# Editing a nanobody against a bacterial DUF2480 protein

The surface covered by this nanobody combined helix, strand and loop, with charged side chains lying beside hydrophobic ones. It belonged to a bacterial DUF2480 family protein, and the sequence used may be just one domain. All structures and binding outcomes here were computed with a model, not measured.

Target sequence: MKTIFLDDFLINGILKEKAFNEKVNKLNWDEFIDKRVLIKGCTNVPVPTWAYLIITARLSQKAKRIYFGEIKRPIEIYNREKSND

Starting nanobody: QVQLVESGGGLVQAGGSLRLSCAASGSDFTFRFMGWYRQAPGKQREVVATSMINFKIEYADSVKGRFTISRDNDKNTVDLQMNNLKPEDTADYYCRAYNYDEDSNIISYWGQGTQVTVSS

Backbone model:
Amino acid sequence: MKTIFLDDFLINGILKEKAFNEKVNKLNWDEFIDKRVLIKGCTNVPVPTWAYLIITARLSQKAKRIYFGEIKRPIEIYNREKSND
Amino acid sequence: QVQLVESGGGLVQAGGSLRLSCAASGSDFTFRFMGWYRQAPGKQREVVATSMINFKIEYADSVKGRFTISRDNDKNTVDLQMNNLKPEDTADYYCRAYNYDEDSNIISYWGQGTQVTVSS
């Protein structure tokens, strides 16, 4: 399972919307095609709702399944087979 | 104890090539980020090339098409192949690697640097 760490998007310890969108475009999106992908939030910084919404919307175009939470306890939030391709 | 050691710097004629190598020791894990930076005299340190897990490889505009970063996660090494070198590429080149600690704080490591001098 692939993991996207939202900590990788921090700038000076915070998530800035403009910079976040720019960095999302720099993800190698082809690596996520038909994969199970976990979105792991930041450990020391609250993640704004818009960050989760943006990354999930982009992943749903590529990933087969999307999970939220921790590596040990992932919560499935999207399954392409149940969502009618 | 993580240590980064750069090698491969030196003096080269313009139009020539060099290959820089950076080896990490003292680590059992794959770094999330490995990359090359450079600093010319009197200038700020700038990013040259980056390799980050899940992200596209990125290059500074001034080196695109001439430099190639490559990474071996099994050996914890990152290389920079520098072709068609120009006098403006003269700088100290630094390897950087980072990961996150148990509290998700970034822990960065820097090498000591390797000097590249490109003569015209």
């Amino acid at each position: 399972m692939k993991t996207i760490f939202l900590d990788d998007f921090l700038i000076n310890g915070i998530l800035k919307e403009k910079a976040f969108n720019e960095k999302v475009n720099k993800l190698n999106w082809d690596e996520f095609i038909d994969k199970r992908v976990l979105i792991k939030g930041c450990t020391n910084v609250p993640v704004p709702t818009w960050a989760y919404l943006i990354i999930t919307a982009r992943l749903s175009q590529k990933a087969k399944r999307i999970y939220f939470g921790e590596i040990k306890r992932p919560i499935e939030i999207y399954n392409r087979e149940k969502s009618n391709d | 104890q993580v240590q980064l050691v750069e090698s491969g710097g030196g003096l080269v004629q313009a139009g020539g090539s060099l290959r820089l190598s950076c080896a990490a020791s003292g680590s059992d894990f794959t770094f999330r980020f490995m990359g090359w930076y450079r600093q010319a005299p009197g200038k700020q340190r700038e990013v040259v090339a980056t390799s980050m897990i899940n992200f596209k490889i990125e290059y500074a505009d001034s080196v695109k098409g001439r430099f190639t970063i490559s990474r071996d996660n099994d050996k914890n090494t990152v290389d920079l192949q520098m072709n068609n070198l120009k006098p403006e590429d003269t700088a100290d080149y630094y390897c950087r690697a980072y990961n996150y600690d148990e509290d998700s704080n970034i822990i960065s490591y820097w090498g000591q640097g390797t000097q590249v001098t490109v003569s015209s």

Residues were numbered sequentially along each chain, without an antibody numbering scheme. At the start, the binder's CDR1 met target Phe5 and Asp8, CDR2 reached from Asp8 to the stretch from Lys23 to Asn28, and CDR3 lay by Asp7, Asp8, Thr43 and Asn44. Each candidate was made from the best design so far and compared with it.

## 1. Arg32His

Predicted affinity after Arg32His was severely compromised. In CDR1, Arg32 had rested against target Phe5 and formed a salt bridge with Asp8. Histidine is shorter, more rigid and mostly uncharged, but the variant could not be placed reliably, so its contacts were unknown.

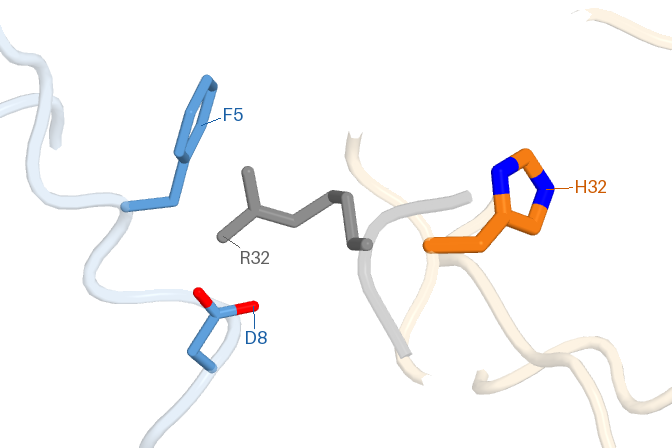
Arg32His laid onto the earlier pose near Phe5 and Asp8, with the old side chain gray, the new one orange and target residues blue. Dashes in these pictures mark polar contacts in a single prediction; only those that persist from model to model count as bonds in the text.

## 2. Lys56Arg

Modelled binding was reduced after Lys56Arg. This CDR2 position kept its backbone hydrogen bond and packing with target Lys26 but lost contact with Asn28. The charge was unchanged, so side-chain shape may have mattered.

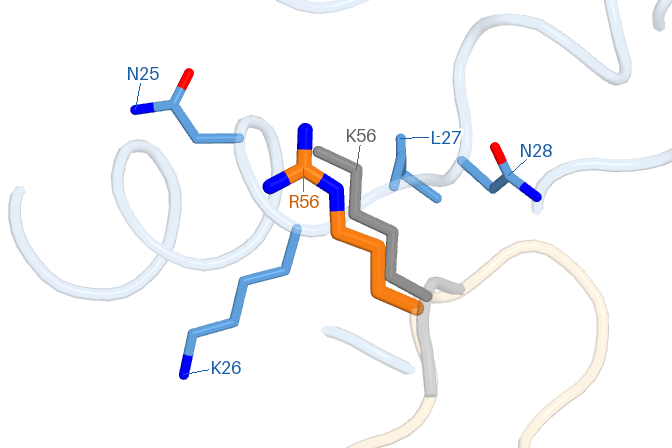
Lys56Arg beside target Asn25, Lys26, Leu27 and Asn28.

## 3. Ile106Arg

Ile106Arg was expected to improve binding and was carried forward. In CDR3, isoleucine had made no lasting target contact, whereas arginine grazed target Asp7 and Asp8. A positive charge near these acids plausibly added attraction even without a firm salt bridge.

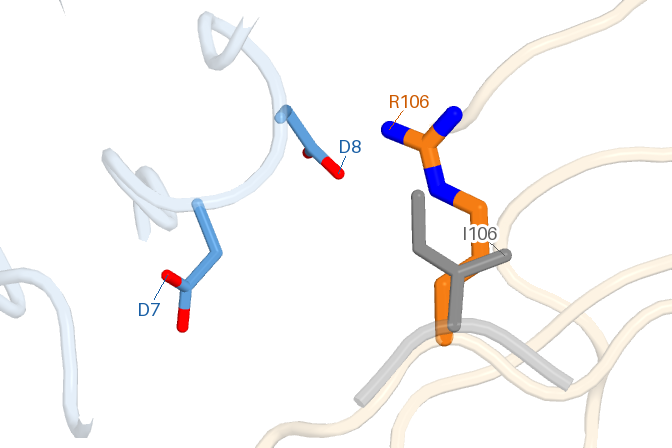
Ile106Arg near target Asp7 and Asp8.

## 4. Arg32Leu

Arg32Leu seemed not to matter for predicted binding and was not kept. Leucine preserved the contact with target Phe5 but gave up the salt bridge to Asp8, which binder Phe55 also stopped touching.

Meanwhile, binder Arg106 gained a salt bridge to target Asp8 and a hydrogen bond to the Asp7 backbone, and binder Asn54 bonded to target Lys2. One arginine may thus have covered for the other, an option absent when histidine was tried.

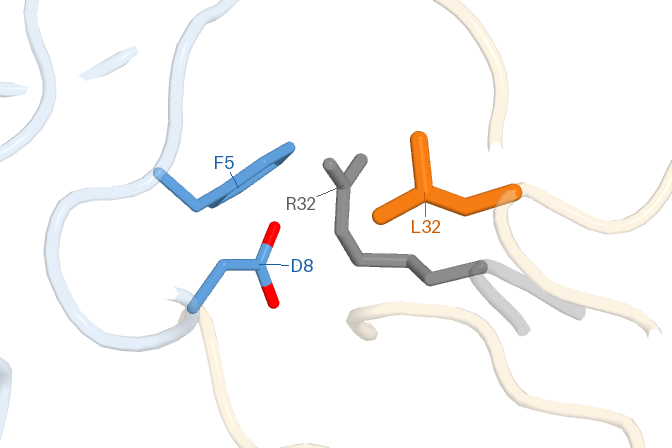
Arg32Leu with target Phe5 and Asp8.

## 5. Phe55Ile

With Phe55Ile, the binder was predicted to fall far short of the best design so far. The CDR2 ring had touched target Asp8, Phe9, Lys23, Lys26 and Leu27, while isoleucine reached neither Asp8 nor Phe9. New salt bridges elsewhere, to target Lys23 and Lys72, did not compensate. The site apparently needed the span of a large ring as well as hydrophobicity.

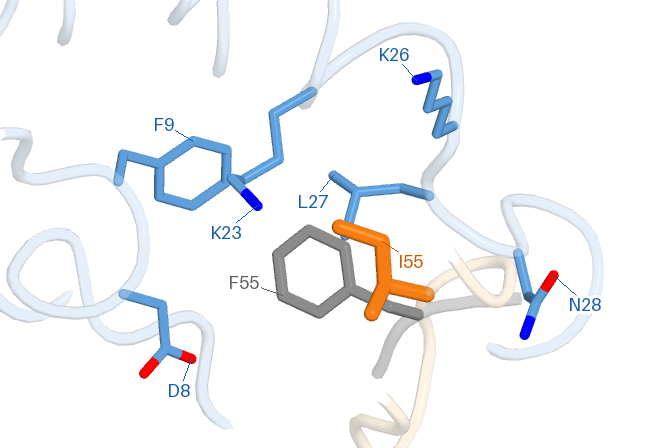
Phe55Ile among target Asp8, Phe9, Lys23, Lys26, Leu27 and Asn28.

## 6. Asp103Glu

Computed affinity was essentially unaltered by Asp103Glu, which was set aside. In CDR3, aspartate had only brushed target Thr43 and Asn44, and glutamate brushed Thr43. Lengthening so loosely engaged an acid probably changed little.

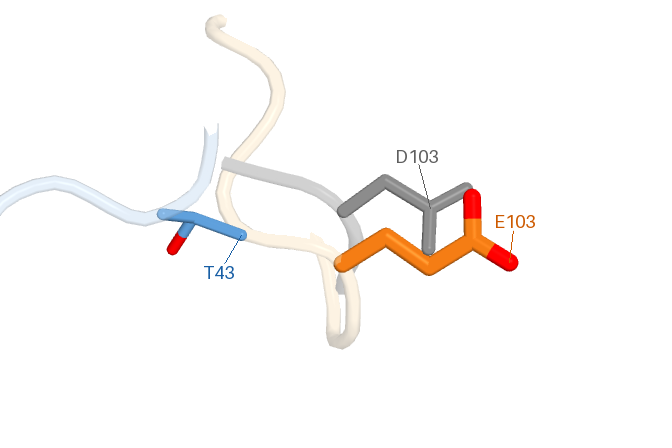
Asp103Glu near target Thr43.

## 7. Met52Phe

Binding in the model weakened after Met52Phe. Both side chains lay against target Asp8 from CDR2, so the contacts did not explain the loss. A rigid ring may have fitted less comfortably than flexible methionine.

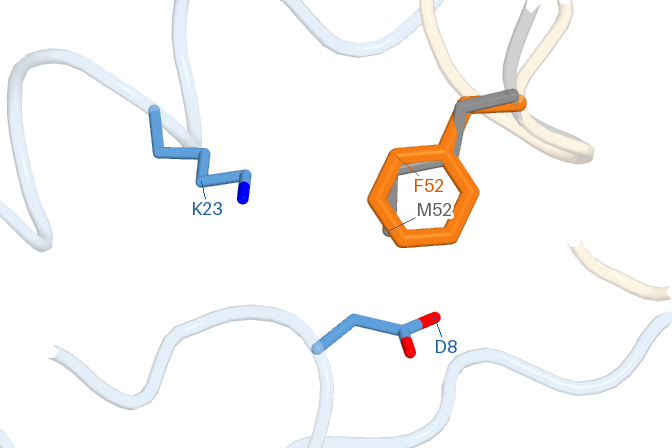
Met52Phe with target Asp8 and Lys23.

## 8. Arg32Tyr

Arg32Tyr was expected to compromise binding badly. As with histidine, no dependable pose emerged to replace arginine's contacts with target Phe5 and Asp8. Since leucine had been tolerated in this same background, lost charge alone was an unlikely cause, and ring shape seemed a likelier one.

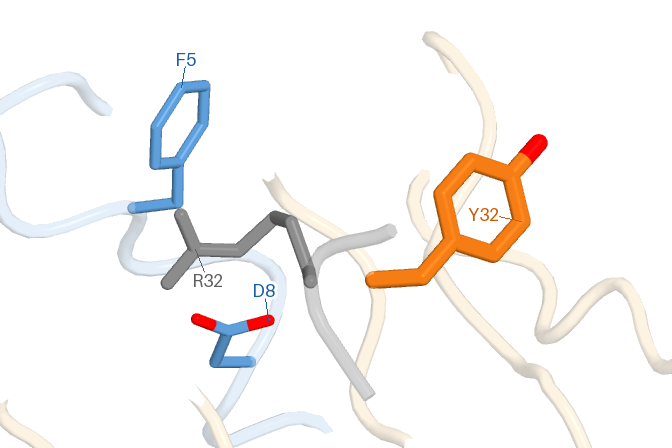
Arg32Tyr laid onto the earlier pose beside target Phe5 and Asp8.

## 9. Glu58Asp

Glu58Asp seemed to help predicted binding and was kept. The shorter CDR2 acid retained both the packing and the salt bridge with target Lys26, while binder Arg106 gained a hydrogen bond to the target's Asp7 backbone. With local contacts unchanged, a subtle improvement in seating was one possible explanation.

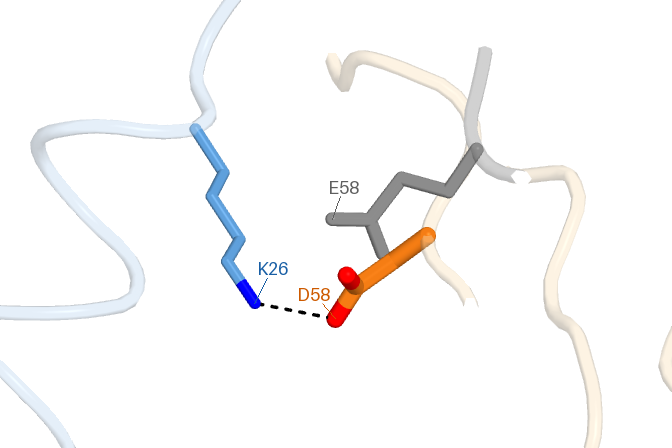
Glu58Asp facing target Lys26.

## 10. Lys56Leu

With Lys56Leu, the binder was predicted to underperform the best design so far. Leucine kept the backbone bond and packing with target Lys26 and added contact with Asn28, but binder Asn54 lost a hydrogen bond to target Glu31. Touching Asn28 was therefore not enough to make a good replacement for lysine.

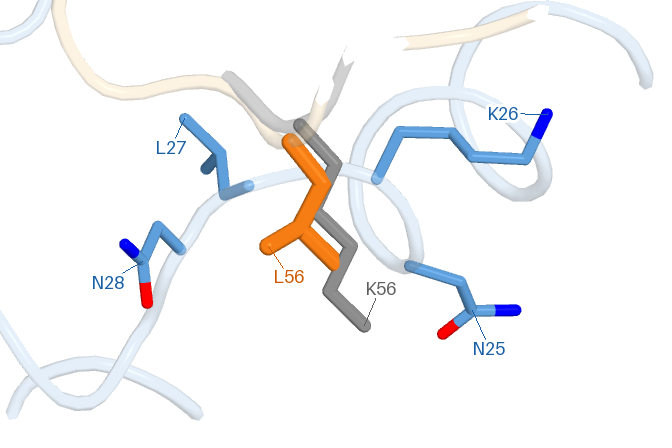
Lys56Leu beside target Asn25, Lys26, Leu27 and Asn28.

## 11. Ser104Arg

Predicted affinity dropped sharply with Ser104Arg. This CDR3 position kept its backbone hydrogen bond to target Thr43, and arginine additionally pressed against Lys40 and Ile71. The extra contact may have meant crowding, along with repulsion from the positive Lys40.

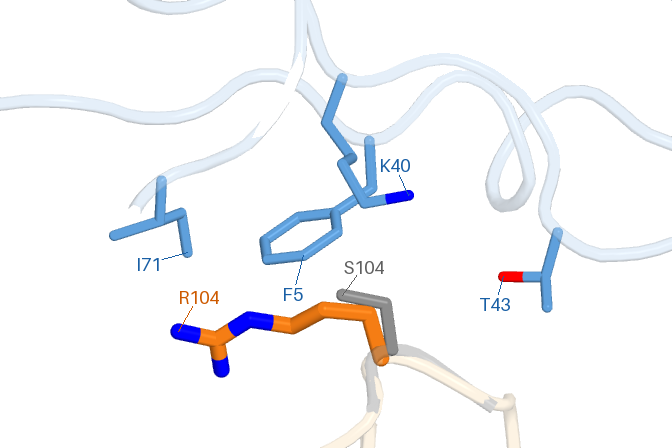
Ser104Arg among target Phe5, Lys40, Thr43 and Ile71.

## 12. Lys56Arg

Modelled binding declined after Lys56Arg, now tested alongside binder Arg106 and Asp58. Arginine preserved the backbone bond to target Lys26 but no longer nestled against that residue. Lysine had outperformed both a similarly charged and a hydrophobic substitute, though no single lost contact explained all these results.

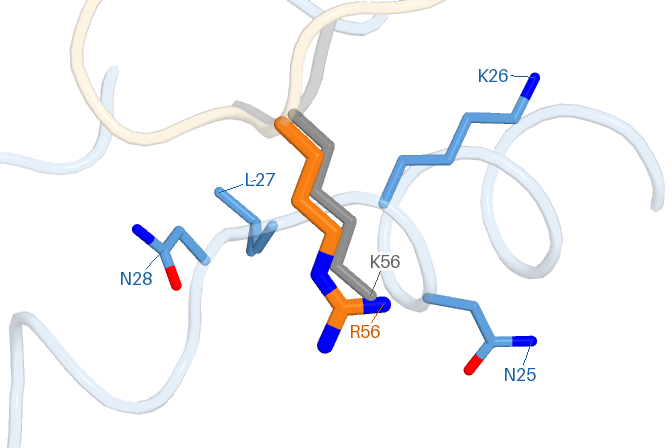
Lys56Arg in the updated binder, beside target Lys26 and Asn28.

## 13. Ser104Gly

Ser104Gly was expected to strengthen binding and joined the best design so far. The backbone bond to target Thr43 disappeared, leaving glycine in only light contact with Phe5, Asp7, Lys40, Thr43 and Ile71. Binder Arg106, however, now leaned on target Asp7. Together with the arginine result at position 104, this suggested that a small, flexible residue let CDR3 settle better.

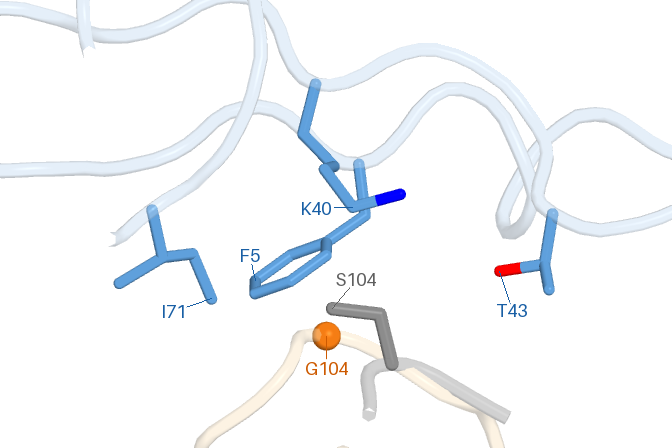
Ser104Gly among target Phe5, Lys40, Thr43 and Ile71.

## 14. Tyr100Thr

Tyr100Thr appeared to hurt predicted binding greatly. In CDR3, tyrosine had covered target Phe5, Asp7 and Asp8 and hydrogen-bonded to both the backbone and side chain of Asp8. Threonine retained only contact with Asp7, and the binder shifted, rearranging its CDR2 contacts. Although threonine also has a hydroxyl, it apparently lacked the reach and surface to anchor the pose.

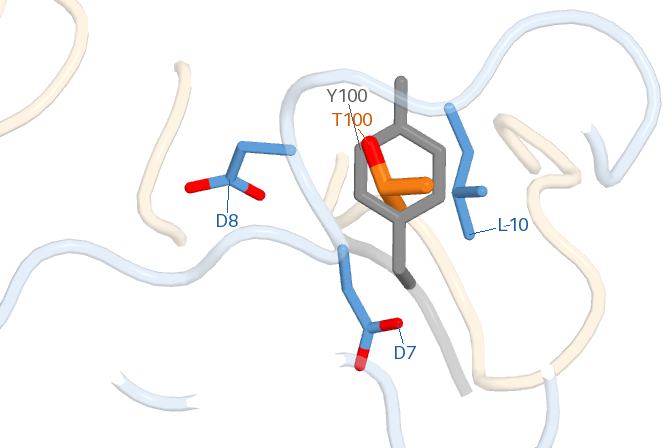
Tyr100Thr near target Asp7, Asp8 and Leu10, with the old binder laid onto the new pose.

## 15. Met52Ile + Asn54Gly + Phe55Tyr

With Met52Ile + Asn54Gly + Phe55Tyr, the binder was predicted to outbind the best design so far, and all three CDR2 edits were kept. Ile52 only skimmed target Asp8 and Lys23, where methionine had rested on Asp8. Gly54 kept the backbone bond to target Asn28 but gave up asparagine's contacts with Glu31 and Phe32.

Tyr55 preserved the ring's packing and added a hydrogen bond to target Asp8, while losing a backbone bond to Asn28. A hydroxyl suits a carboxylate, but no edit was tested alone, so none could take the credit.

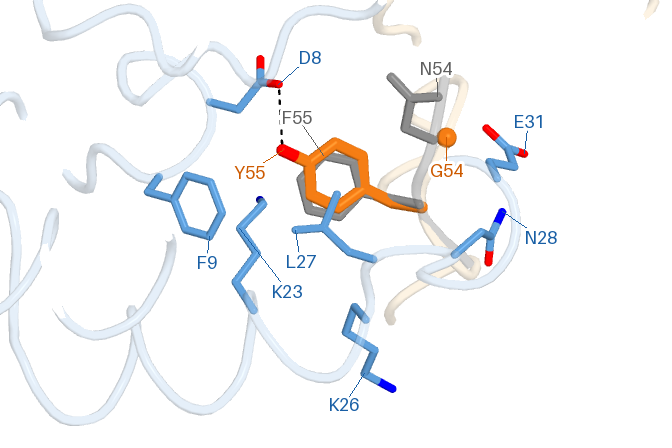
Phe55Tyr and Asn54Gly with target residues including Asp8, Phe9, Asn28 and Glu31.

## 16. Tyr55His + Asp58Asn + Glu102Asp

Computed affinity fell steeply with Tyr55His + Asp58Asn + Glu102Asp. The smaller His55 touched only target Phe9 and Leu27 and lost the bond to Asp8. Neutral Asn58 replaced the salt bridge to target Lys26 with a hydrogen bond. In CDR3, position 102 stayed marginally in touch with target Ile71 and Lys72. The diminished ring and missing charge were both plausible causes, but could not be separated.

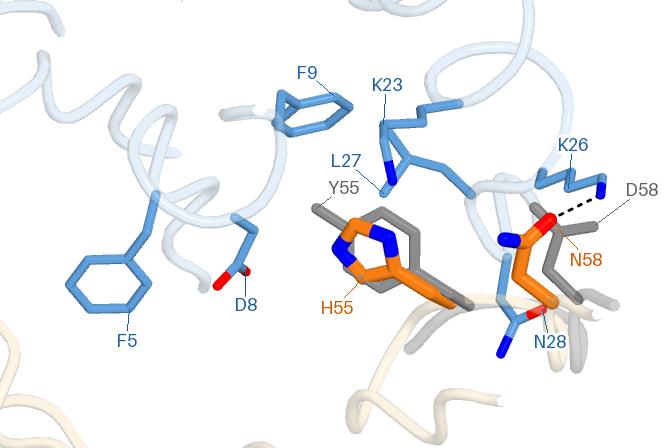
Tyr55His and Asp58Asn with target residues including Asp8, Phe9, Lys26 and Leu27.

## 17. Arg32Lys + Tyr98Arg + Gly104Trp

Modelled binding was greatly reduced after Arg32Lys + Tyr98Arg + Gly104Trp, and no trustworthy pose was found. The edits replaced an arginine salt-bridged to target Asp8, a CDR3 tyrosine hydrogen-bonded to the same acid, and the glycine near target Lys40 and Ile71. Bulk at position 104 had been unfavorable before, but any of the three could have contributed.

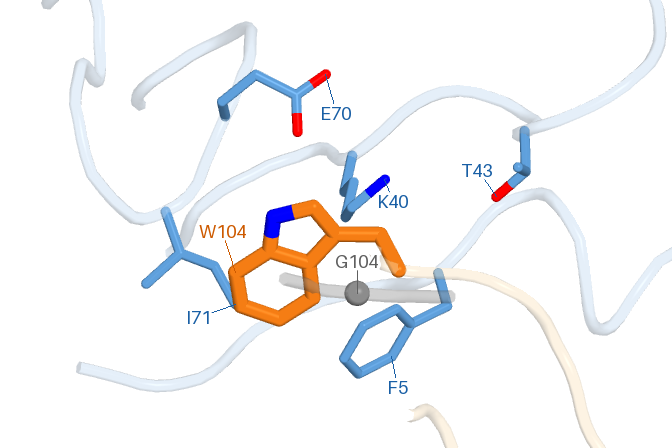
Gly104Trp among target Phe5, Lys40, Thr43, Glu70 and Ile71.

## What this target wanted from a binder

The best design overall was candidate 15, carrying Met52Ile + Asn54Gly + Phe55Tyr + Glu58Asp + Ser104Gly + Ile106Arg. It was predicted to bind far better than the starting nanobody, with a confidently modelled interface.

Final sequence: QVQLVESGGGLVQAGGSLRLSCAASGSDFTFRFMGWYRQAPGKQREVVATSIIGYKIDYADSVKGRFTISRDNDKNTVDLQMNNLKPEDTADYYCRAYNYDEDGNRISYWGQGTQVTVSS

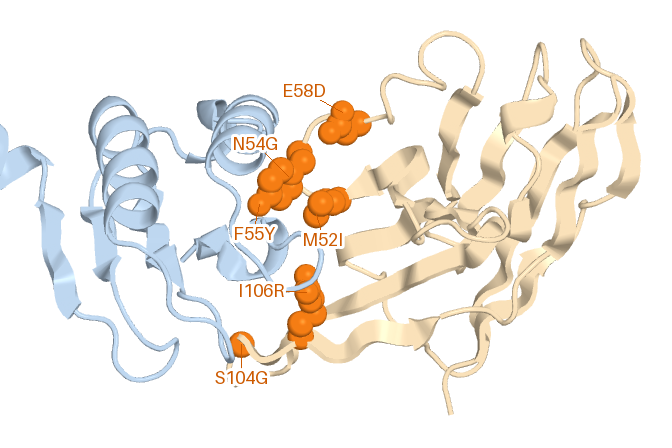
The final complex, with the target pale blue, the binder pale orange and side chains that differ from the start shown as orange spheres.

The predictions favored surrounding target Asp8 with polar partners: a salt bridge from binder Arg32 and hydrogen bonds from Tyr55, Tyr98 and Tyr100, with Arg106 engaging the neighboring target Asp7. They also favored large aromatic side chains at binder position 55, spanning target Phe9 to Leu27, and at position 100, covering target Phe5, Asp7 and Asp8. Along CDR2, the preferred design held target Asn28 and Lys26 through the backbones of binder Gly54 and Lys56, and paired a short acid at 58 with target Lys26.

Binder position 104 did best as glycine, while 103 accepted either acid. The predictions argued against rings at binder positions 32 and 52, smaller side chains at 55 and 100, arginine or leucine at 56, and a bulky, positive side chain at 104.